The target is a nitroreductase from Chloroflexota.

Target sequence: MFIKYPIRFLLIVIFSKLHKFIYNLTGGKLMGTLMGLPMIFLTTTGRVSNKPRTTPLTYLKDNDDFICVASFGGYKKHPDWYLNLQKNNRLKINVKGKSFNAISKTIYGEERSEIWKRVIQFYPGFKKYQERTAREIQIVRISIV

Starting binder sequence: EPLTMAERAHRELQNFADAAARALEKNPDQGELREELEIFRKELAKMSNDEAEILMAEILASQ

Structure prediction before any mutation:
């Protein structure tokens, strides 16, 4: 419940709503980066609600694909967008103001290890998030169809 | 001297709030978002640079 959480949680929710509004209104010309990090909007199918759920994420480009990290700040549970994709790997993305249909695939093994090195070089905060949790933070590859 | 990360985070949140205000001025049927922006701006005005950096880090981490 919102009342149980500190004011910062409310501000995070407000920020997310306003971020989406500005980004959509400007066709991605504003708020396409945050602290210098590029942003992608993932629209997944809610695994319980079946309603579209849109989440802004930082991404790393890998050739024609987009790499997203299911860090959830190092929380012990997976983020909802990741769990939604485990049930239905089809999604819509908006990047640089353009919308595309896409599919996702969780990466693992040697490929994951190599991409993880690039991800922490790109944004060192992900290394801190991994240190906060015993779960292995999952990495998702998103490909335009 | 370049801005510290705390100063940059604070400035980015201020710039975000200013951009949101301009966008909402042009979109008068967004009353709920305007009210939420006023809450955001009021709380931001109370923040130190360090508090703004914590908020920005939590926004990025909420992904």
């Amino acid at each position: 419940m919102f009342i149980k959480y500190p004011i910062r949680f409310l501000l995070i929710v407000i920020f997310s709503k306003l971020h989406k509004f500005i980004y959509n209104l400007t066709g991605g010309k504003l708020m396409g980066t945050l602290m210098g990090l590029p942003m992608i909007f993932l629209t997944t199918t809610g695994r319980v609600s079946n309603k579209p759920r849109t989440t802004p994420l930082t991404y790393l480009k890998d050739n024609d694909d987009f790499i997203c990290v299911a860090s959830f700040g190092g929380y012990k549970k997976h983020p909802d967008w990741y769990l939604n994709l485990q049930k239905n790997n089809r999604l819509k993305i908006n990047v640089k103001g353009k919308s595309f249909n896409a599919i996702s695939k969780t990466i693992y093994g040697e490929e994951r290890s190599e991409i993880w090195k690039r991800v922490i070089q790109f944004y060192p905060g992900f290394k801190k998030y991994q240190e906060r949790t015993a779960r292995e933070i999952q990495i998702v590859r998103i490909s335009i169809v | 001297e370049p801005l510290t990360m705390a100063e940059r985070a604070h400035r980015e949140l201020q710039n975000f709030a200013d951009a949101a205000a301009r966008a909402l001025e042009k979109n008068p049927d967004q009353g709920e978002l305007r009210e939420e922006l006023e809450i955001f701006r009021k709380e931001l005005a109370k923040m130190s640079n360090d508090e703004a950096e914590i908020l920005m880090a939590e926004i990025l981490a909420s992904q």

All structures and binding effects described here come from computer prediction, not laboratory measurement.

The first mutant carries S62G, in the binder's C-terminal tail, where serine only grazes target I12 and F72. Would it bind more weakly than the starting design, or more strongly?

Result: More strongly, by prediction, and it becomes the incumbent. G62 lies lightly against target T55, P56, L57, F72, P79 and W81, and its neighbours rearrange. Binder L60 now forms a backbone hydrogen bond with target T58, and binder Q63 bonds to the backbone of target D80 and W81. Binder E53 gains a salt bridge to target K128, while binder A61 loses its bond to target G73. Glycine's small size and flexibility probably let the tail settle differently.

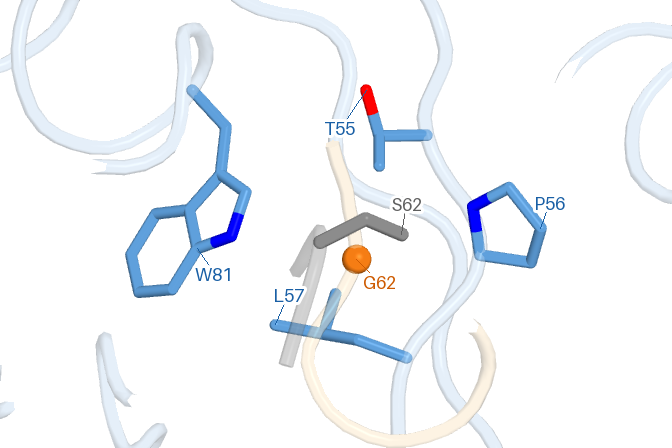
S62G near target T55, P56, L57 and W81, with the old binder laid onto the new pose, the old side chain gray, the new residue orange and target residues blue. Each close-up shows one of several predicted models, with close polar atoms joined by dashes; a bond that most other predictions lack is treated as absent in the text.

Binder M5, in helix 1, rests against target Y123. If the incumbent acquires M5L, which way does binding move?

Result: Probably nowhere; the prediction stays flat and the incumbent stands. Leucine just brushes target M35 and Y123, so a close fit here seems to matter little.

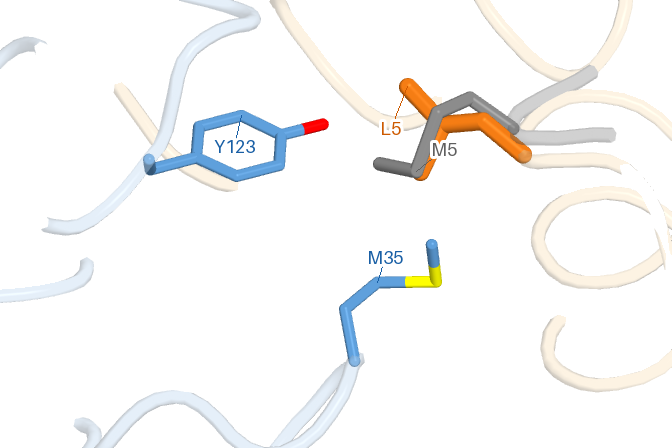
M5L beside target M35 and Y123.

Binder E36, in helix 2, touches target I14 and forms a salt bridge with target K17. True or false: would E36G cost the binder some binding?

Result: False; predicted binding is retained, and the incumbent is unchanged. Glycine hardly reaches target I14, and both this salt bridge and the one from binder E53 disappear. Charge pairs exposed to water often contribute little, which may be the case here.

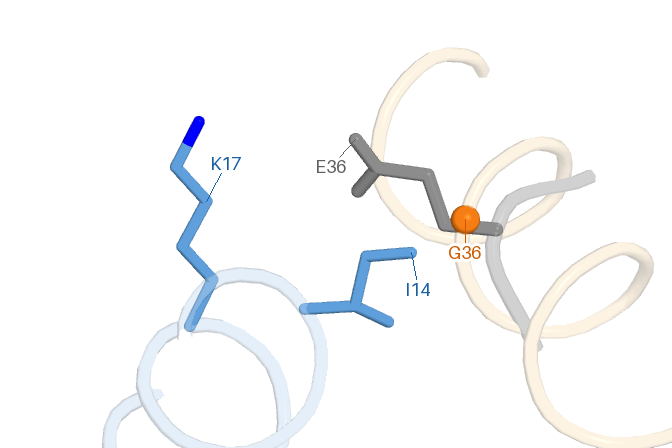
E36G beside target I14 and K17.

This mutant combines L13Q, A23E and L24R in helix 1 with E53P in helix 3. Binder L13 grazes target F15, A23 skims target F21, I22 and L25, L24 leans on target F21, and E53 pairs with target K128. Does the set favour or disfavour binding?

Result: It strongly disfavours predicted binding and is dropped. No reliable bound arrangement emerges, so there are no new contacts to read. Polar and charged groups facing a greasy target helix could be responsible, as could a proline disrupting binder helix 3. The causes cannot be separated.

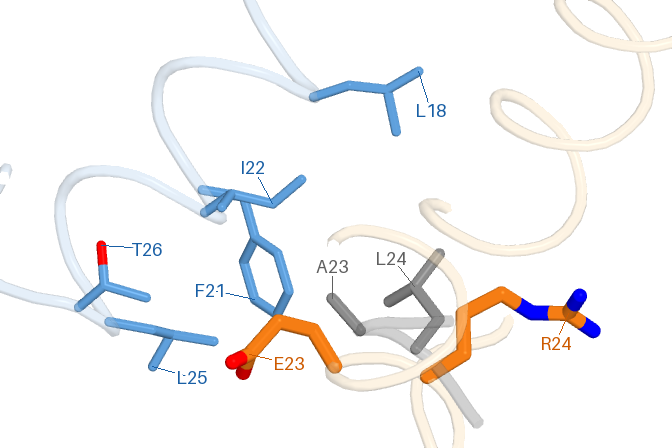
A23E and L24R with target L18, F21, I22, L25 and T26.

Binder Q30, in the loop after helix 1, lies against target F21. How would Q30R change the interaction?

Result: It likely wouldn't, according to the model, so the incumbent stays. Arginine keeps the contact, perhaps because either side chain can lay its carbon stem on the ring and leave its polar tip in water.

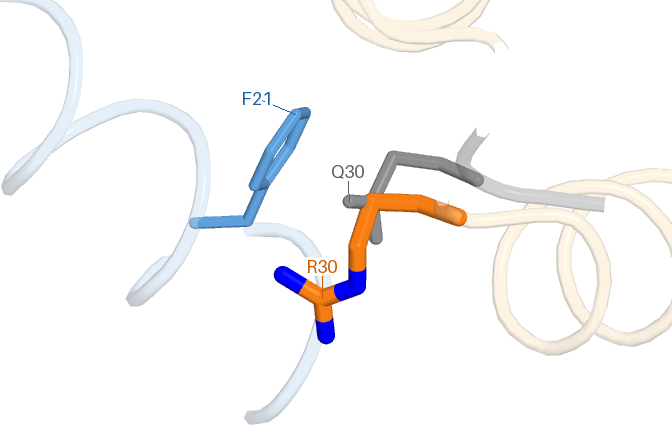
Q30R next to target F21.

Now consider E12Y, Q30T, M47A and Q63E together. Binder E12, in helix 1, touches target M35 and hydrogen-bonds to its backbone. Q30 meets target F21, and the loop residue M47 is just within reach of target L11. Terminal Q63 touches target F9 and F72 and bonds through its backbone to target D80 and W81. Would this mutant bind more weakly than the incumbent, or more strongly?

Result: Probably neither; the predictions are roughly equal and the set is not kept. Y12 covers target L34 and M35 without the hydrogen bond, T30 still meets target F21, and A47 touches target I3. E63 turns to target I12 and V13 while keeping its backbone bonds. Elsewhere, binder M56 slips off target L34. These positions may be tolerant, or gains and losses may cancel.

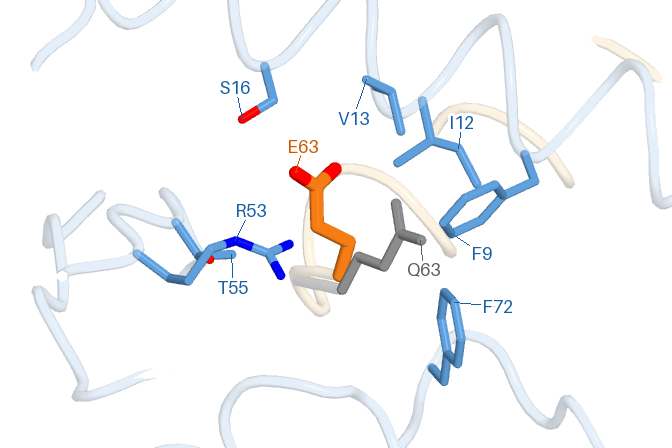
Q63E among target F9, I12, V13 and F72.

Binder E58, in helix 3, contacts target R8 and I12 and forms a salt bridge with that arginine. With E58D, which direction would binding move?

Result: Predicted binding stays level, and glutamate remains. The shorter aspartate preserves the contacts and the salt bridge, suggesting that either acid reaches far enough.

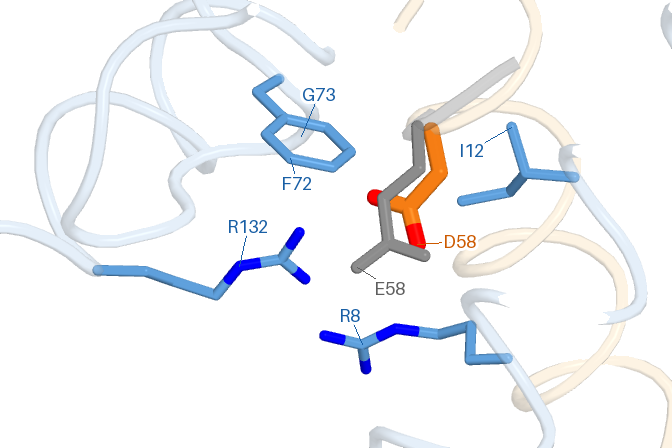
E58D with target R8, I12 and F72.

Binder Q63 sits against target F9 and F72, its backbone bonded to target D80 and W81. True or false: would Q63N give up some binding?

Result: False; the model expects binding to hold, and the incumbent stays. Asparagine leaves target F9 but keeps F72 and the backbone bonds, adding a hydrogen bond to the backbone of target D80. The shorter amide appears to be an even trade.

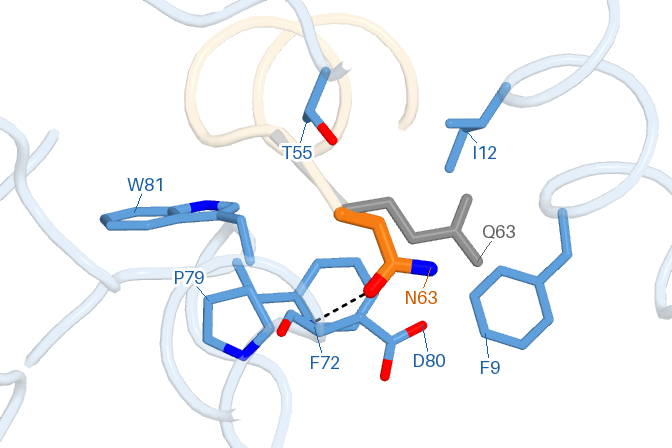
Q63N near target F9, F72, D80 and W81.

Q63L puts a hydrocarbon side chain at that same terminal position, in place of the glutamine beside target F9, F72, D80 and W81. Does it favour or disfavour binding?

Result: It does neither in the prediction and is set aside. Leucine touches target I12 and F72, and the backbone bonds vanish. Since an acid, an amide and a hydrocarbon are all accepted, the terminus probably contributes little that is specific.

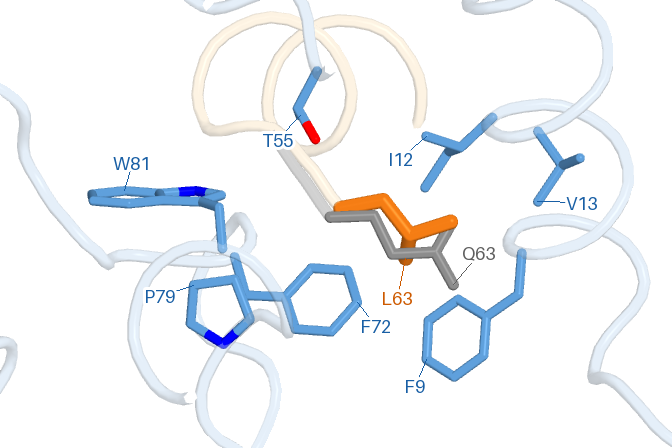
Q63L near target F9, I12, F72 and W81.

Another mutant joins F40N, I54Y, L60S and Q63F. Binder F40, in helix 2, covers target L11, I14 and F15. In helix 3, I54 touches target R8, while L60 nestles among target L34, L37, M39, T58 and Y123. Q63 lies by target F9 and F72. How would these substitutions change the interaction?

Result: They are predicted to weaken it greatly and are discarded. N40 retains only target I14, and S60 only target T58, backbone bond included. Y54 moves to target R132, and F63 meets target I12 and F72 without the terminal backbone bonds. Replacing large nonpolar side chains with small polar ones at 40 and 60 is the likeliest cause, though neither is tested alone.

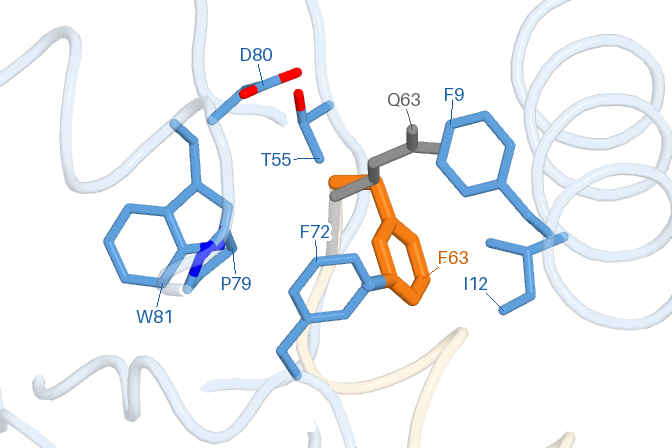
Q63F near target F9, I12, F72 and W81.

Binder I39, in helix 2, touches target I14. Would the I39T mutant bind more weakly than the incumbent, or more strongly?

Result: About equally, by prediction, so isoleucine stays. Threonine is branched like isoleucine and still reaches target I14, which seems sufficient here.

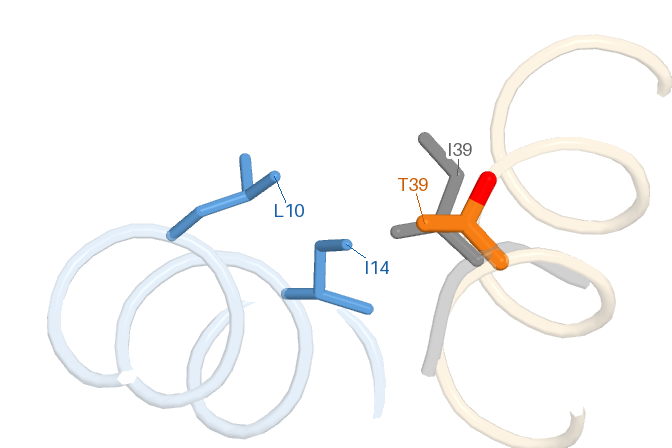
I39T beside target L10 and I14.

Binder M56, in helix 3, presses against target L34 and M35. Suppose the incumbent takes on M56H: which way does binding go?

Result: Sharply downward in the prediction, so methionine is retained. Histidine touches target M35 but not L34, and binder A9 loses its contact with target M35. The L34 contact also disappears harmlessly in the mutant containing E12Y, so its loss is an incomplete explanation. More likely, a rigid, polar ring suits this greasy site poorly compared with a flexible methionine.

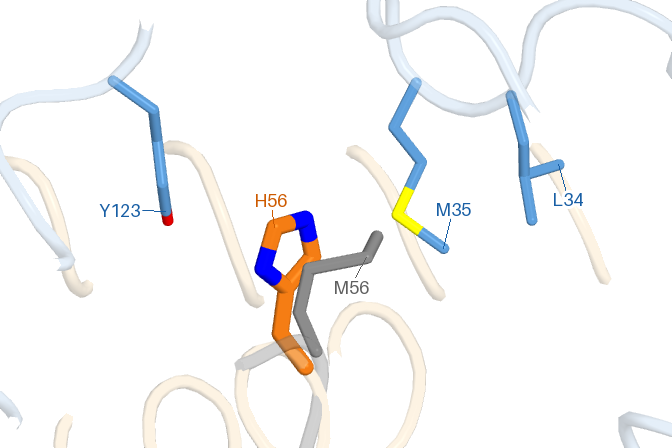
M56H with target L34, M35 and Y123.

Binder A20, in helix 1, makes only faint contact with target L18 and I22. True or false: would A20V cost some binding?

Result: False; modelled binding is about the same, and the incumbent holds. Valine meets both residues more fully, and binder A23 gains contact with target F21. There is evidently room, but the added contacts bring no clear benefit.

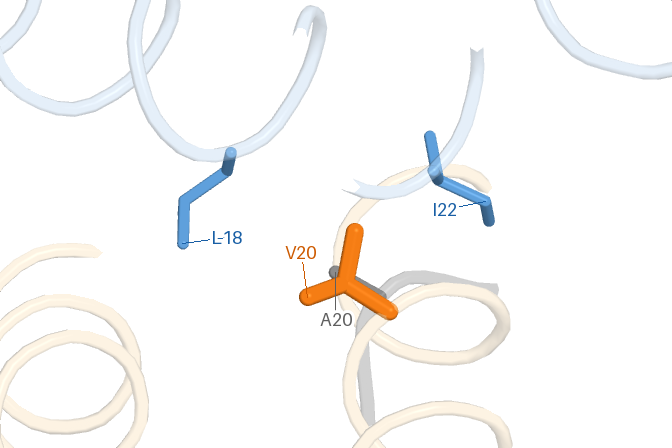
A20V facing target L18 and I22.

Take R8L, A23I, L24F and F40M together. Binder R8, in helix 1, touches target M35 and bonds to its backbone. A23 skims target F21, I22 and L25, L24 rests on target F21, and F40 spans target L11, I14 and F15. Does this combination favour or disfavour binding?

Result: Neither, the prediction says, and it is not adopted. L8 loses the hydrogen bond and scarcely reaches target M35. I23 meets target I22, F24 meets target L18 and F21, and M40 keeps target I14 and F15. Positions 23, 24 and 40 stay nonpolar here, unlike in the mutants that fare badly, which is consistent with a need for greasy side chains there.

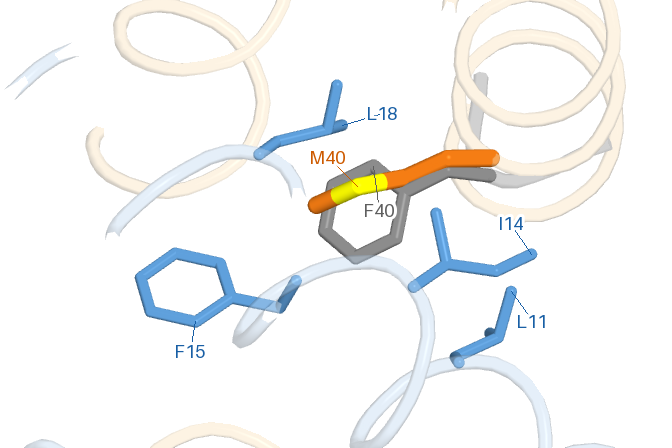
F40M against target L11, I14, F15 and L18.

This mutant carries R8Q, E12G, I39L and I59Y. Binder R8 and E12 both touch target M35 and bond to its backbone, I39 touches target I14, and I59, in helix 3, contacts target F15. How would the interaction change?

Result: It is expected to change little, and the incumbent remains. Q8 only brushes target M35, G12 makes no lasting contact, and L39 keeps target I14. Y59 extends across target F15, S16, H19, L34 and P56, hydrogen-bonding to H19. The tyrosine may offset the losses in helix 1, or those bonds may simply matter little.

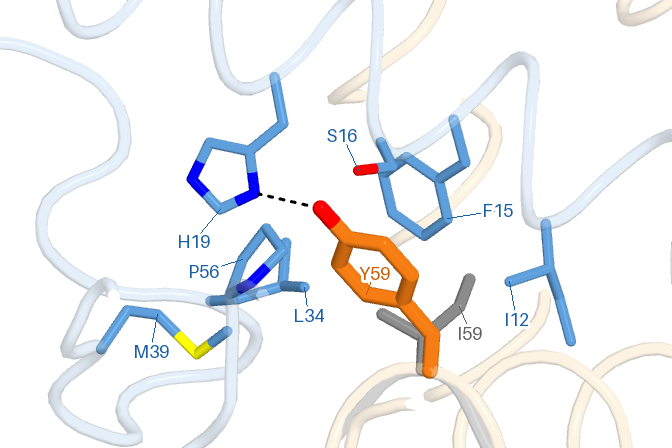
I59Y among target F15, S16, H19, L34 and P56.

Consider M5L, A9S, E36G and A57T in one mutant. In helix 1, binder M5 touches target Y123 and A9 touches target M35. E36 contacts target I14 and K17, and A57, in helix 3, lies against target Y129. Would it bind more weakly than the incumbent, or more strongly?

Result: More strongly, by prediction, and it becomes the incumbent with all these substitutions. T57 hydrogen-bonds to target Y123 and fits against target Y123, F126 and Y129. L5 keeps target Y123, while S9 and G36 only graze target M35 and I14, respectively. Binder E12 loses its hydrogen bond. Threonine's methyl and hydroxyl plausibly suit this aromatic cluster, and M5L and E36G are each neutral alone. Still, A57T is never separated from A9S or the others, so its credit is an inference.

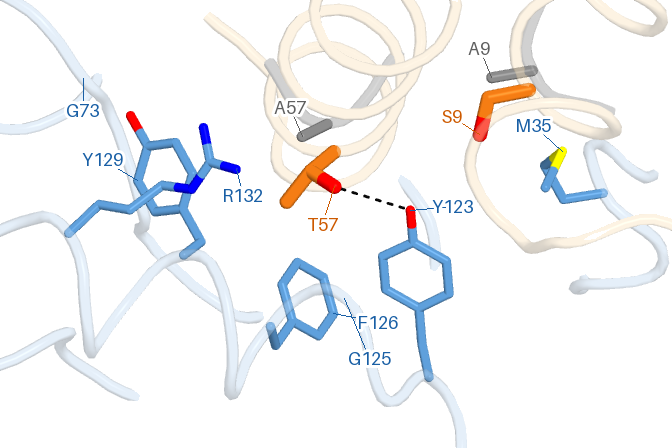
A57T and A9S with target M35, Y123, F126 and Y129.

The best design overall thus carries M5L, A9S, E36G, A57T and S62G. It is predicted to bind far better than the start, with a confidently modelled interface.

Final binder sequence: EPLTLAERSHRELQNFADAAARALEKNPDQGELREGLEIFRKELAKMSNDEAEILMTEILAGQ

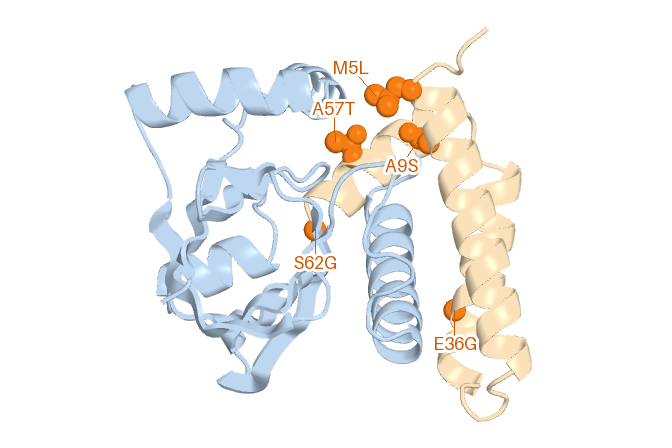
The whole final complex, with the target pale blue, the binder pale orange and side chains that differ from the start as orange spheres.

The predictions favour a largely nonpolar interface. Binder L13, F16, L24, L33, L37 and F40 cover the target helix that runs through L11, I14, F15, L18 and F21. Binder M56 and L60 occupy the patch around target L34, M35 and L37. The clearest single-substitution evidence supports methionine over histidine at binder 56 and glycine over serine at 62. Threonine at 57 and large nonpolar side chains at 40 and 60 are supported only by combined substitutions.

Binder positions 5, 20, 30, 36, 39 and 63 accept alternatives, either acid serves at 58, and extra contacts alone do not guarantee a predicted gain. The model argues against putting polar or charged groups on the greasy contact faces and, less certainly, against proline within helix 3.